# Fitting an antibody to 3-dehydroquinate dehydratase

An arginine sits where a helix of 3-dehydroquinate dehydratase gives way to a short loop. That turn, its helix and a second helix near the chain's end form most of the site faced by this antibody Fv. All structures and outcomes here are computed rather than measured, with each verdict drawn from comparing predicted interfaces.

Target sequence: METIMVINGPNLNRLGKREPDIYGRETLSDLHERLIKFAEARGYKADCRQSNHEGDIIDWIHEAEGRSSGVILNPGAFTHYSYAIRDAIASISVPVIEVHLSNVHARESFRHTSVTAPVTKGQIVGLGVIGYELAMLALLEGEKK

Starting antibody: VH: QVQLQESGPGLVKPSETLSLTCTVSGFSVSDYVGHWVRQAPGKGLEWLGVIYTYADTDYNTPFTSRLTISVDTSKNQFSLKLSSVTAADTAVYYCARLPNTPFDHWGQGTLVTVSS VL: EIVLTQSPDFQSVTPKEKVTITCRASQSVLRFLHWYQQKPDQSPKLLIKHASILESGIPSRFSGSGSGTDFTLTINSLEAEDAATYYCQQNFLYPITFGQGTKLEIK

Predicted starting complex, target first:
Amino acid sequence: METIMVINGPNLNRLGKREPDIYGRETLSDLHERLIKFAEARGYKADCRQSNHEGDIIDWIHEAEGRSSGVILNPGAFTHYSYAIRDAIASISVPVIEVHLSNVHARESFRHTSVTAPVTKGQIVGLGVIGYELAMLALLEGEKK
Amino acid sequence: QVQLQESGPGLVKPSETLSLTCTVSGFSVSDYVGHWVRQAPGKGLEWLGVIYTYADTDYNTPFTSRLTISVDTSKNQFSLKLSSVTAADTAVYYCARLPNTPFDHWGQGTLVTVSS
Amino acid sequence: EIVLTQSPDFQSVTPKEKVTITCRASQSVLRFLHWYQQKPDQSPKLLIKHASILESGIPSRFSGSGSGTDFTLTINSLEAEDAATYYCQQNFLYPITFGQGTKLEIK
């Protein structure tokens, strides 16, 4: 059965409360429900998860191989320094698309580098919650060659 | 084995509410998406609406004011209610599922006639 | 709303001939386009999913192609049992829509 995993990293459990002018007013629950509906409307399941812990994210990336056809990953701040998550992405054959709600290139200089993006299928930044839906379409289109 | 079966009255008077139930076996309604589709005699297929696994719904635009789709997980059923019916609502009504493929399983269909 | 227009509306065909049915979408549906067969007094039956993937149990004489706005269902060697009405359907954007149908009959 075709499942897309959505993995949200640190602090995304605070979505809707934290810096709404940057991240919007939708909660994490609102985002996950929106993505589940988006996938189900197109005949797919979305398995949406969030953790503040690097190890959980790594384990879920590994789990995606054999259980899903694609991964949408917002690694939060781990984007900029977690070689462990980078190595996890590189170790699986399932395509991973990196997503950020904000345009990280318009923020602090430490956010301009992604150590995870080079091992992903691609990156979508700065489009808010629509960025997750666009990532999902890219995964669904690419899988149906 | 996956099976869907529509049930309900075959005759409904104008201005009343059409009410149908889809009974599902071989899986749980909590695990997949339920759809209703209808076909007027001699006409094509018309999508009515959907109920998602989290119980939210979407309805085709002409039906948004008259249509209610609901689920009863304890009975493994989902249901359709269409209020204020007219002769134009005479059709065969199908329930169908969409877990991971487009409408791979359909109910047998039930004809509902709207007549005084 | 995405309109699906099938061509032809009706076709009378000889057994063993190749049959081609087209479906044109009013805007791109990517590959979220599916084909169904419906015989009289029966429920629709899924033939082709995602433009080109043959559903399990469907004879290999059926095939689908296309993406975006232009799609084709092909029956390579028509058999008598293939007399039916054929529908395309999209689920790229809601509302879900169907084509108007193509009726095939045997000469």

H: and L: mark the antibody's heavy and light chains, each numbered sequentially, and target residues have no prefix. Each design is made from, and compared with, the best so far, called the baseline.

## Around the helix end

Q: H:Thr101, in CDR-H3, has no consistent contact with the target. What does H:T101G do?

A: The design ranks higher and becomes the baseline. The backbone of H:Gly101 hydrogen-bonds to that of Arg42, H:Leu98 shifts from Gly43 to Arg42, and H:Asn100 gains a hydrogen bond to Tyr44, although L:Arg31 loses its salt bridge to Glu141. Removing the side chain probably lets the loop approach more closely.

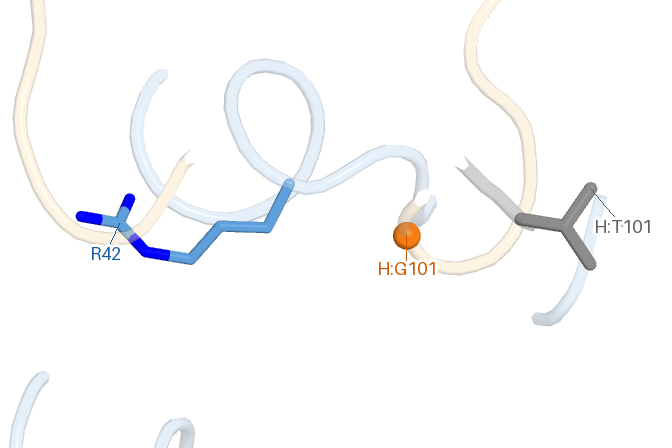
H:T101G beside Arg42, with the old binder laid onto the new pose (old side chain gray, new residue orange, target blue). Each close-up shows one of several predicted models, with close polar atoms joined by dashes; the text follows the consensus of the predictions, so the two can differ.

Q: L:Phe32, in CDR-L1, rests against Arg42, Leu137 and Leu140. How does L:F32Q fare?

A: This swap is predicted to diminish binding and is dropped. Glutamine hydrogen-bonds to Glu141 but gives up the ring's packing. A polar link seems a poor trade for covering the greasy leucines.

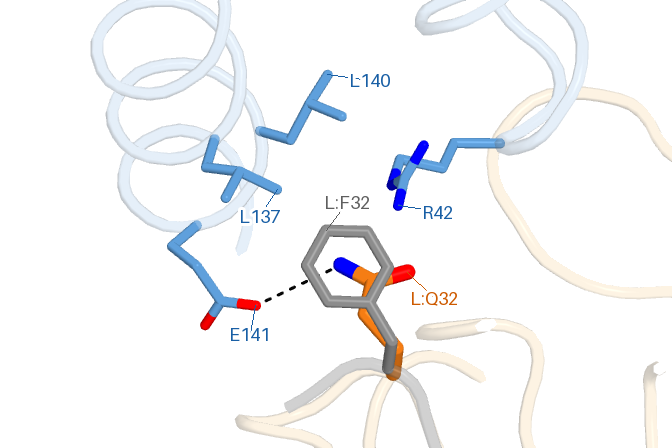
L:F32Q with Arg42, Leu137, Leu140 and Glu141.

Q: H:G101E/L:F32T changes both that ring and the glycine bonded to Arg42. What follows?

A: The pair comes out far behind in the prediction, so the baseline stays. The model cannot place the antibody reliably. Crowding at the glycine's position and lost ring packing are both plausible, but this design cannot separate them.

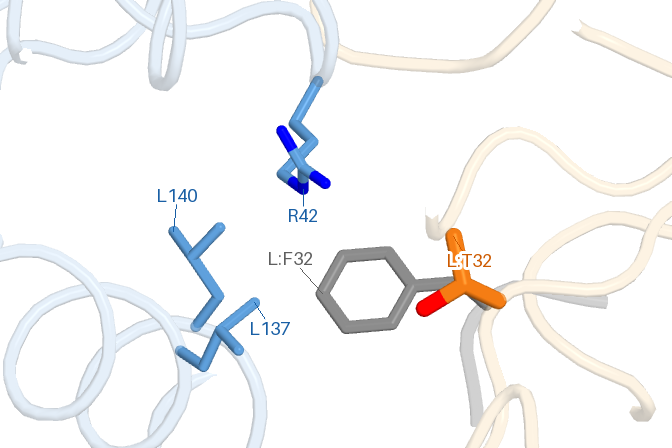
L:F32T with Arg42, Leu137 and Leu140.

## The helix face and its flanks

Q: H:Tyr54, in CDR-H2, lies on Ile36, Lys37 and Glu40, while L:Leu93, in CDR-L3, grazes Arg42. What comes of H:Y54F/L:L93F?

A: The ranking is about the same, and neither swap is kept. H:Phe54 meets Glu33 and Ile36, L:Phe93 finds no lasting partner, and CDR-H3 loses contacts with Arg42 and Tyr44. The tyrosine hydroxyl may be dispensable, though the swaps could also offset each other.

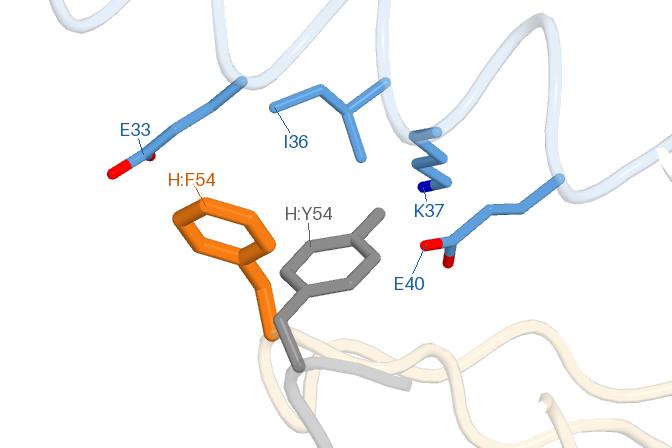
H:Y54F with Glu33, Ile36, Lys37 and Glu40.

Q: L:Asn91 makes only light contact with Ala41 and Arg42. Where does L:N91D rank?

A: Far lower, and the asparagine stays. Aspartate merely brushes Arg42, forming no salt bridge, and H:Asn100 loses its hold on Tyr44. The local contacts hardly explain so large a fall; one possibility is the cost of partly burying an unpaired charge.

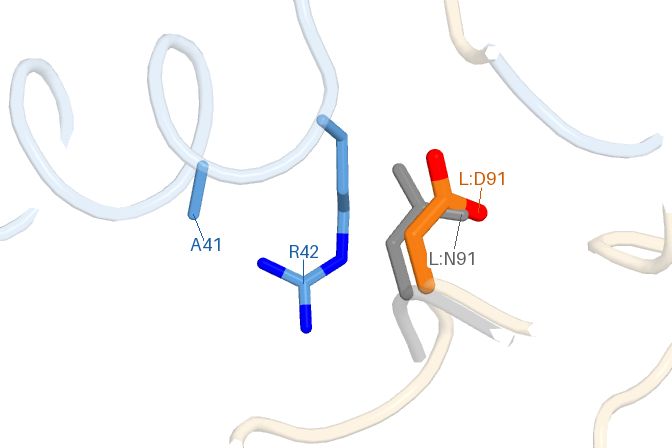
L:N91D beside Ala41 and Arg42.

Q: L:Phe92 leans on Leu137 and hydrogen-bonds to Arg42 through its own backbone. What is the effect of L:F92M?

A: By the model, the design is about as likely to bind, and the baseline is unchanged. Methionine preserves these interactions, and L:Ile53 now reaches Lys144. Another sizeable hydrophobic side chain can apparently do the ring's job.

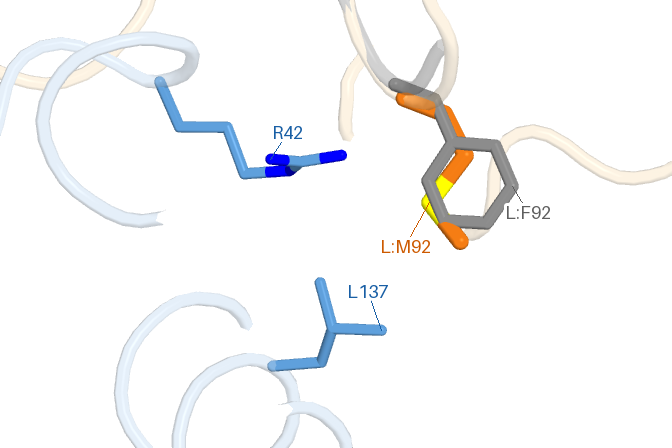
L:F92M with Arg42 and Leu137.

Q: H:Gly101 meets Arg42 backbone to backbone. How does H:G101Q compare?

A: It is predicted to diminish binding sharply, so glycine remains. No dependable pose emerges. With threonine also ranking below glycine, and the glutamate design far below, the likely reading is that this spot has little room for a side chain.

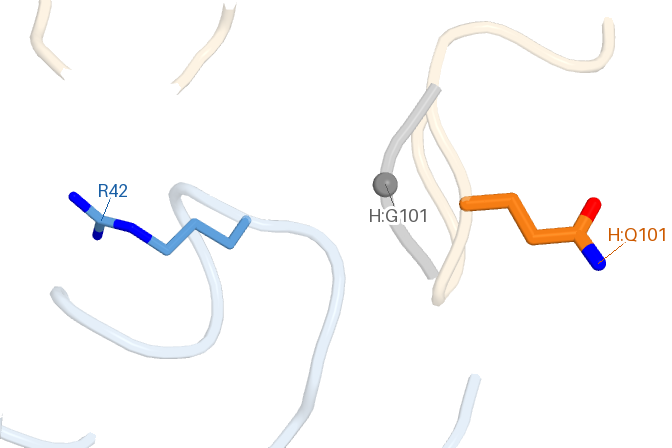
H:G101Q near Arg42, with the variant laid onto the earlier design's pose.

Q: H:Tyr52 spreads across Lys37, Glu40 and Ala41. What happens with H:Y52R?

A: The antibody is far less likely to bind, by the model, and the swap is discarded. Its placement is too uncertain to read contacts from. Arginine presumably cannot replace the ring's broad surface, and its charge may be unwelcome near Lys37.

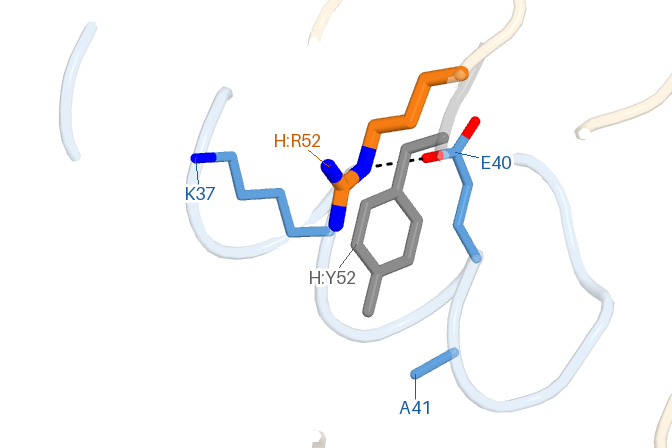
H:Y52R with Lys37, Glu40 and Ala41.

Q: H:Val33, in CDR-H1, presses against Glu40. What does H:V33S bring?

A: It comes out ahead in the prediction and is carried forward. Serine only skims Glu40. L:His50 gains a hydrogen bond to Tyr44 and contact with Gly142, while heavy-chain salt bridges to Lys37 and Lys45 disappear. A small polar neighbour may suit the charged Glu40, but these mixed changes do not settle the cause.

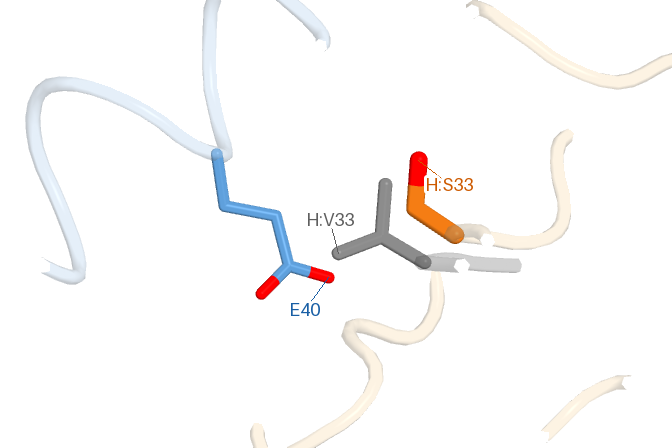
H:V33S beside Glu40.

## CDR-L3 and the heavy-chain rim

Q: L:Leu30 lightly touches Leu137 and Glu141, while L:Tyr94 sits against Ala41 and hydrogen-bonds to its backbone. How does L:L30F/L:Y94R do?

A: The design ranks far lower, and both swaps are dropped. L:Phe30 just grazes Glu141, L:Arg94 touches Ala41 without the hydrogen bond, and L:His50 lets go of Tyr44 and Gly142. The lost bonds may contribute, but neither swap can be blamed alone.

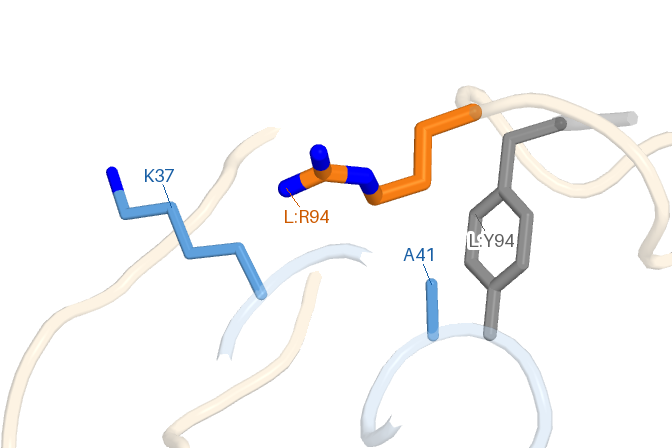
L:Y94R with Lys37 and Ala41.

Q: L:Y94V replaces only that tyrosine bonded to Ala41. What is the result?

A: Valine comes out behind in the prediction and is not kept. It scarcely reaches Ala41, and H:Asn100 parts from Tyr44, although the salt bridges to Lys37 and Lys45 return. Shorter reach and the missing hydroxyl probably both matter.

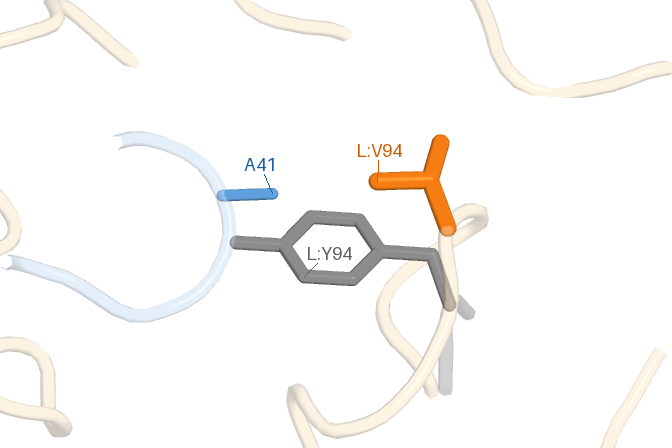
L:Y94V beside Ala41.

Q: H:Tyr32 lies against Met1 and hydrogen-bonds to its backbone. What about H:Y32P?

A: By the model, binding becomes far less likely, so the tyrosine stays. The complex has no trustworthy arrangement. Proline removes the ring and restricts the backbone, which may distort CDR-H1.

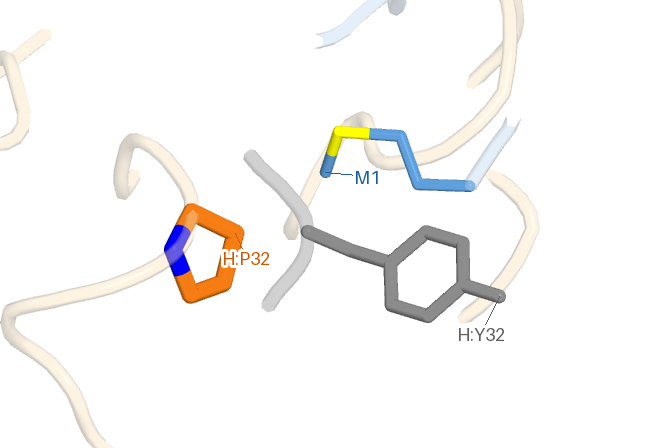
H:Y32P beside Met1.

Q: L:Y94L puts leucine where tyrosine touches and hydrogen-bonds to Ala41. Where does it land?

A: It ranks lower, leaving the baseline in place. Leucine keeps the packing on Ala41 but not the bond. CDR-H2 regains contacts with Lys37, while H:Asn100 again loses Tyr44. As with valine and arginine, the missing bond to Ala41 is a plausible cost.

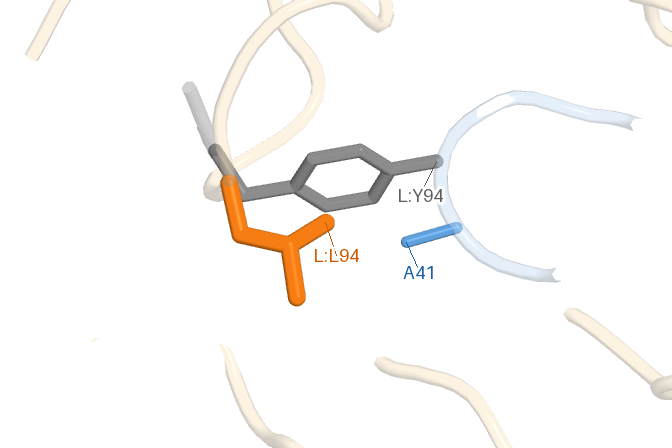
L:Y94L beside Ala41.

Q: H:Tyr54 covers Ile36, Lys37 and Glu40, and L:Tyr94 holds Ala41. What does H:Y54I/L:Y94L do?

A: The pair is predicted to boost binding and becomes the baseline. H:Ile54 nestles against Glu33, Ile36 and Lys37, and L:Leu94 against Ala41. H:Tyr52 and H:Asp56 gain contact with Lys37 and the H:Asp31 backbone bonds to Lys45, though H:Asn100 loses Tyr44.

Since L:Y94L alone ranks lower, the gain traces to H:Y54I, at least alongside that leucine. A compact, branched side chain may fit this helix face better than a ring.

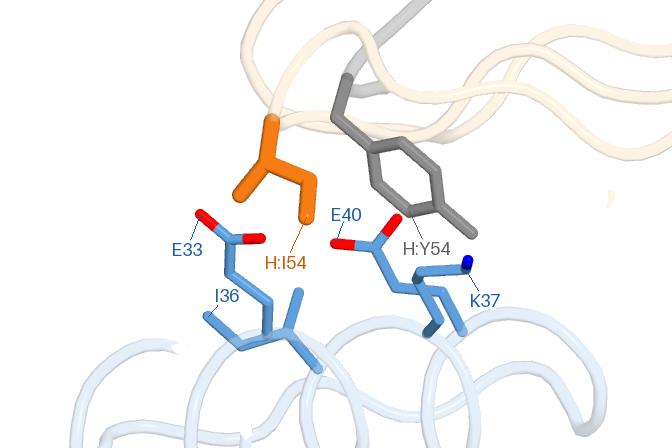
H:Y54I with Glu33, Ile36, Lys37 and Glu40.

Q: L:Leu93 makes glancing contact with Arg42. How does L:L93M compare?

A: The prediction is about level, and leucine is retained. Methionine also only brushes Arg42, suggesting that this side chain contributes little to the interface.

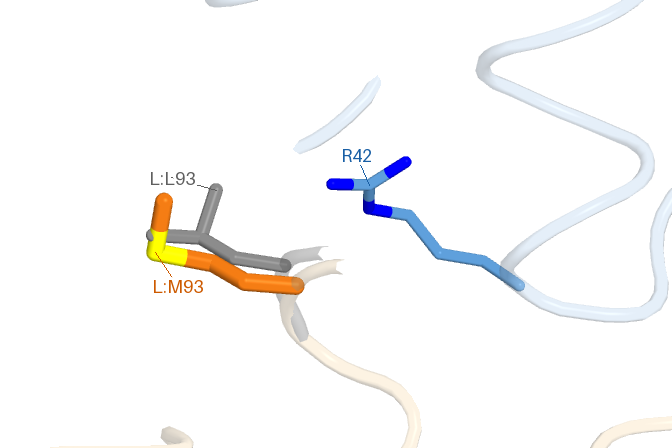
L:L93M beside Arg42.

## The whole interface

The best design overall carries H:V33S/H:Y54I/H:T101G/L:Y94L. It ranks far higher than the start, and its interface is predicted with confidence.

Its sequence: VH: QVQLQESGPGLVKPSETLSLTCTVSGFSVSDYSGHWVRQAPGKGLEWLGVIYTIADTDYNTPFTSRLTISVDTSKNQFSLKLSSVTAADTAVYYCARLPNGPFDHWGQGTLVTVSS VL: EIVLTQSPDFQSVTPKEKVTITCRASQSVLRFLHWYQQKPDQSPKLLIKHASILESGIPSRFSGSGSGTDFTLTINSLEAEDAATYYCQQNFLLPITFGQGTKLEIK

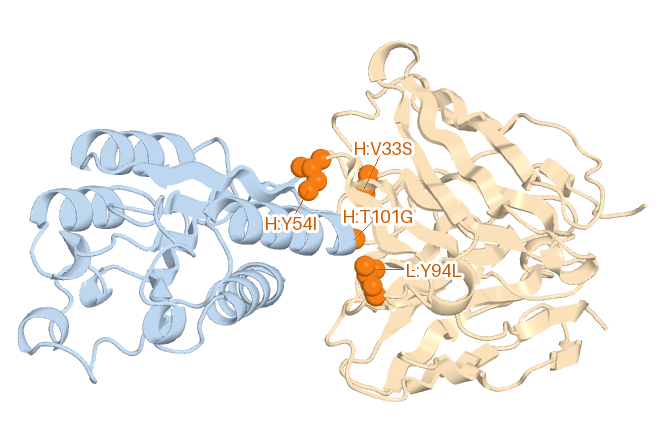
The final complex, with the target pale blue, the antibody pale orange and side chains that differ from the start as orange spheres.

## What this target wants

Around Arg42, the predictions favor close backbone approach with hydrophobic cover. That means glycine at H:101, phenylalanine at L:32 against Arg42 and Leu140, and phenylalanine or methionine at L:92 over Leu137. Beside Ala41 they favor neutral L:Asn91. Tyrosine at L:94 outranks the single swaps tried there, though leucine is accommodated alongside H:Ile54.

Along the helix from Glu33 to Ala41, they favor the ring of H:Tyr52, compact hydrophobic H:Ile54 and small polar H:Ser33. In the final model, H:Thr53 hydrogen-bonds to Glu40, and H:Asp56 and H:Asp58 pair with Lys37, although no swap tests these positions.

The predictions argue against a long side chain at H:101, a polar replacement for L:Phe32, negative charge at L:91, arginine at H:52 and proline in place of H:Tyr32.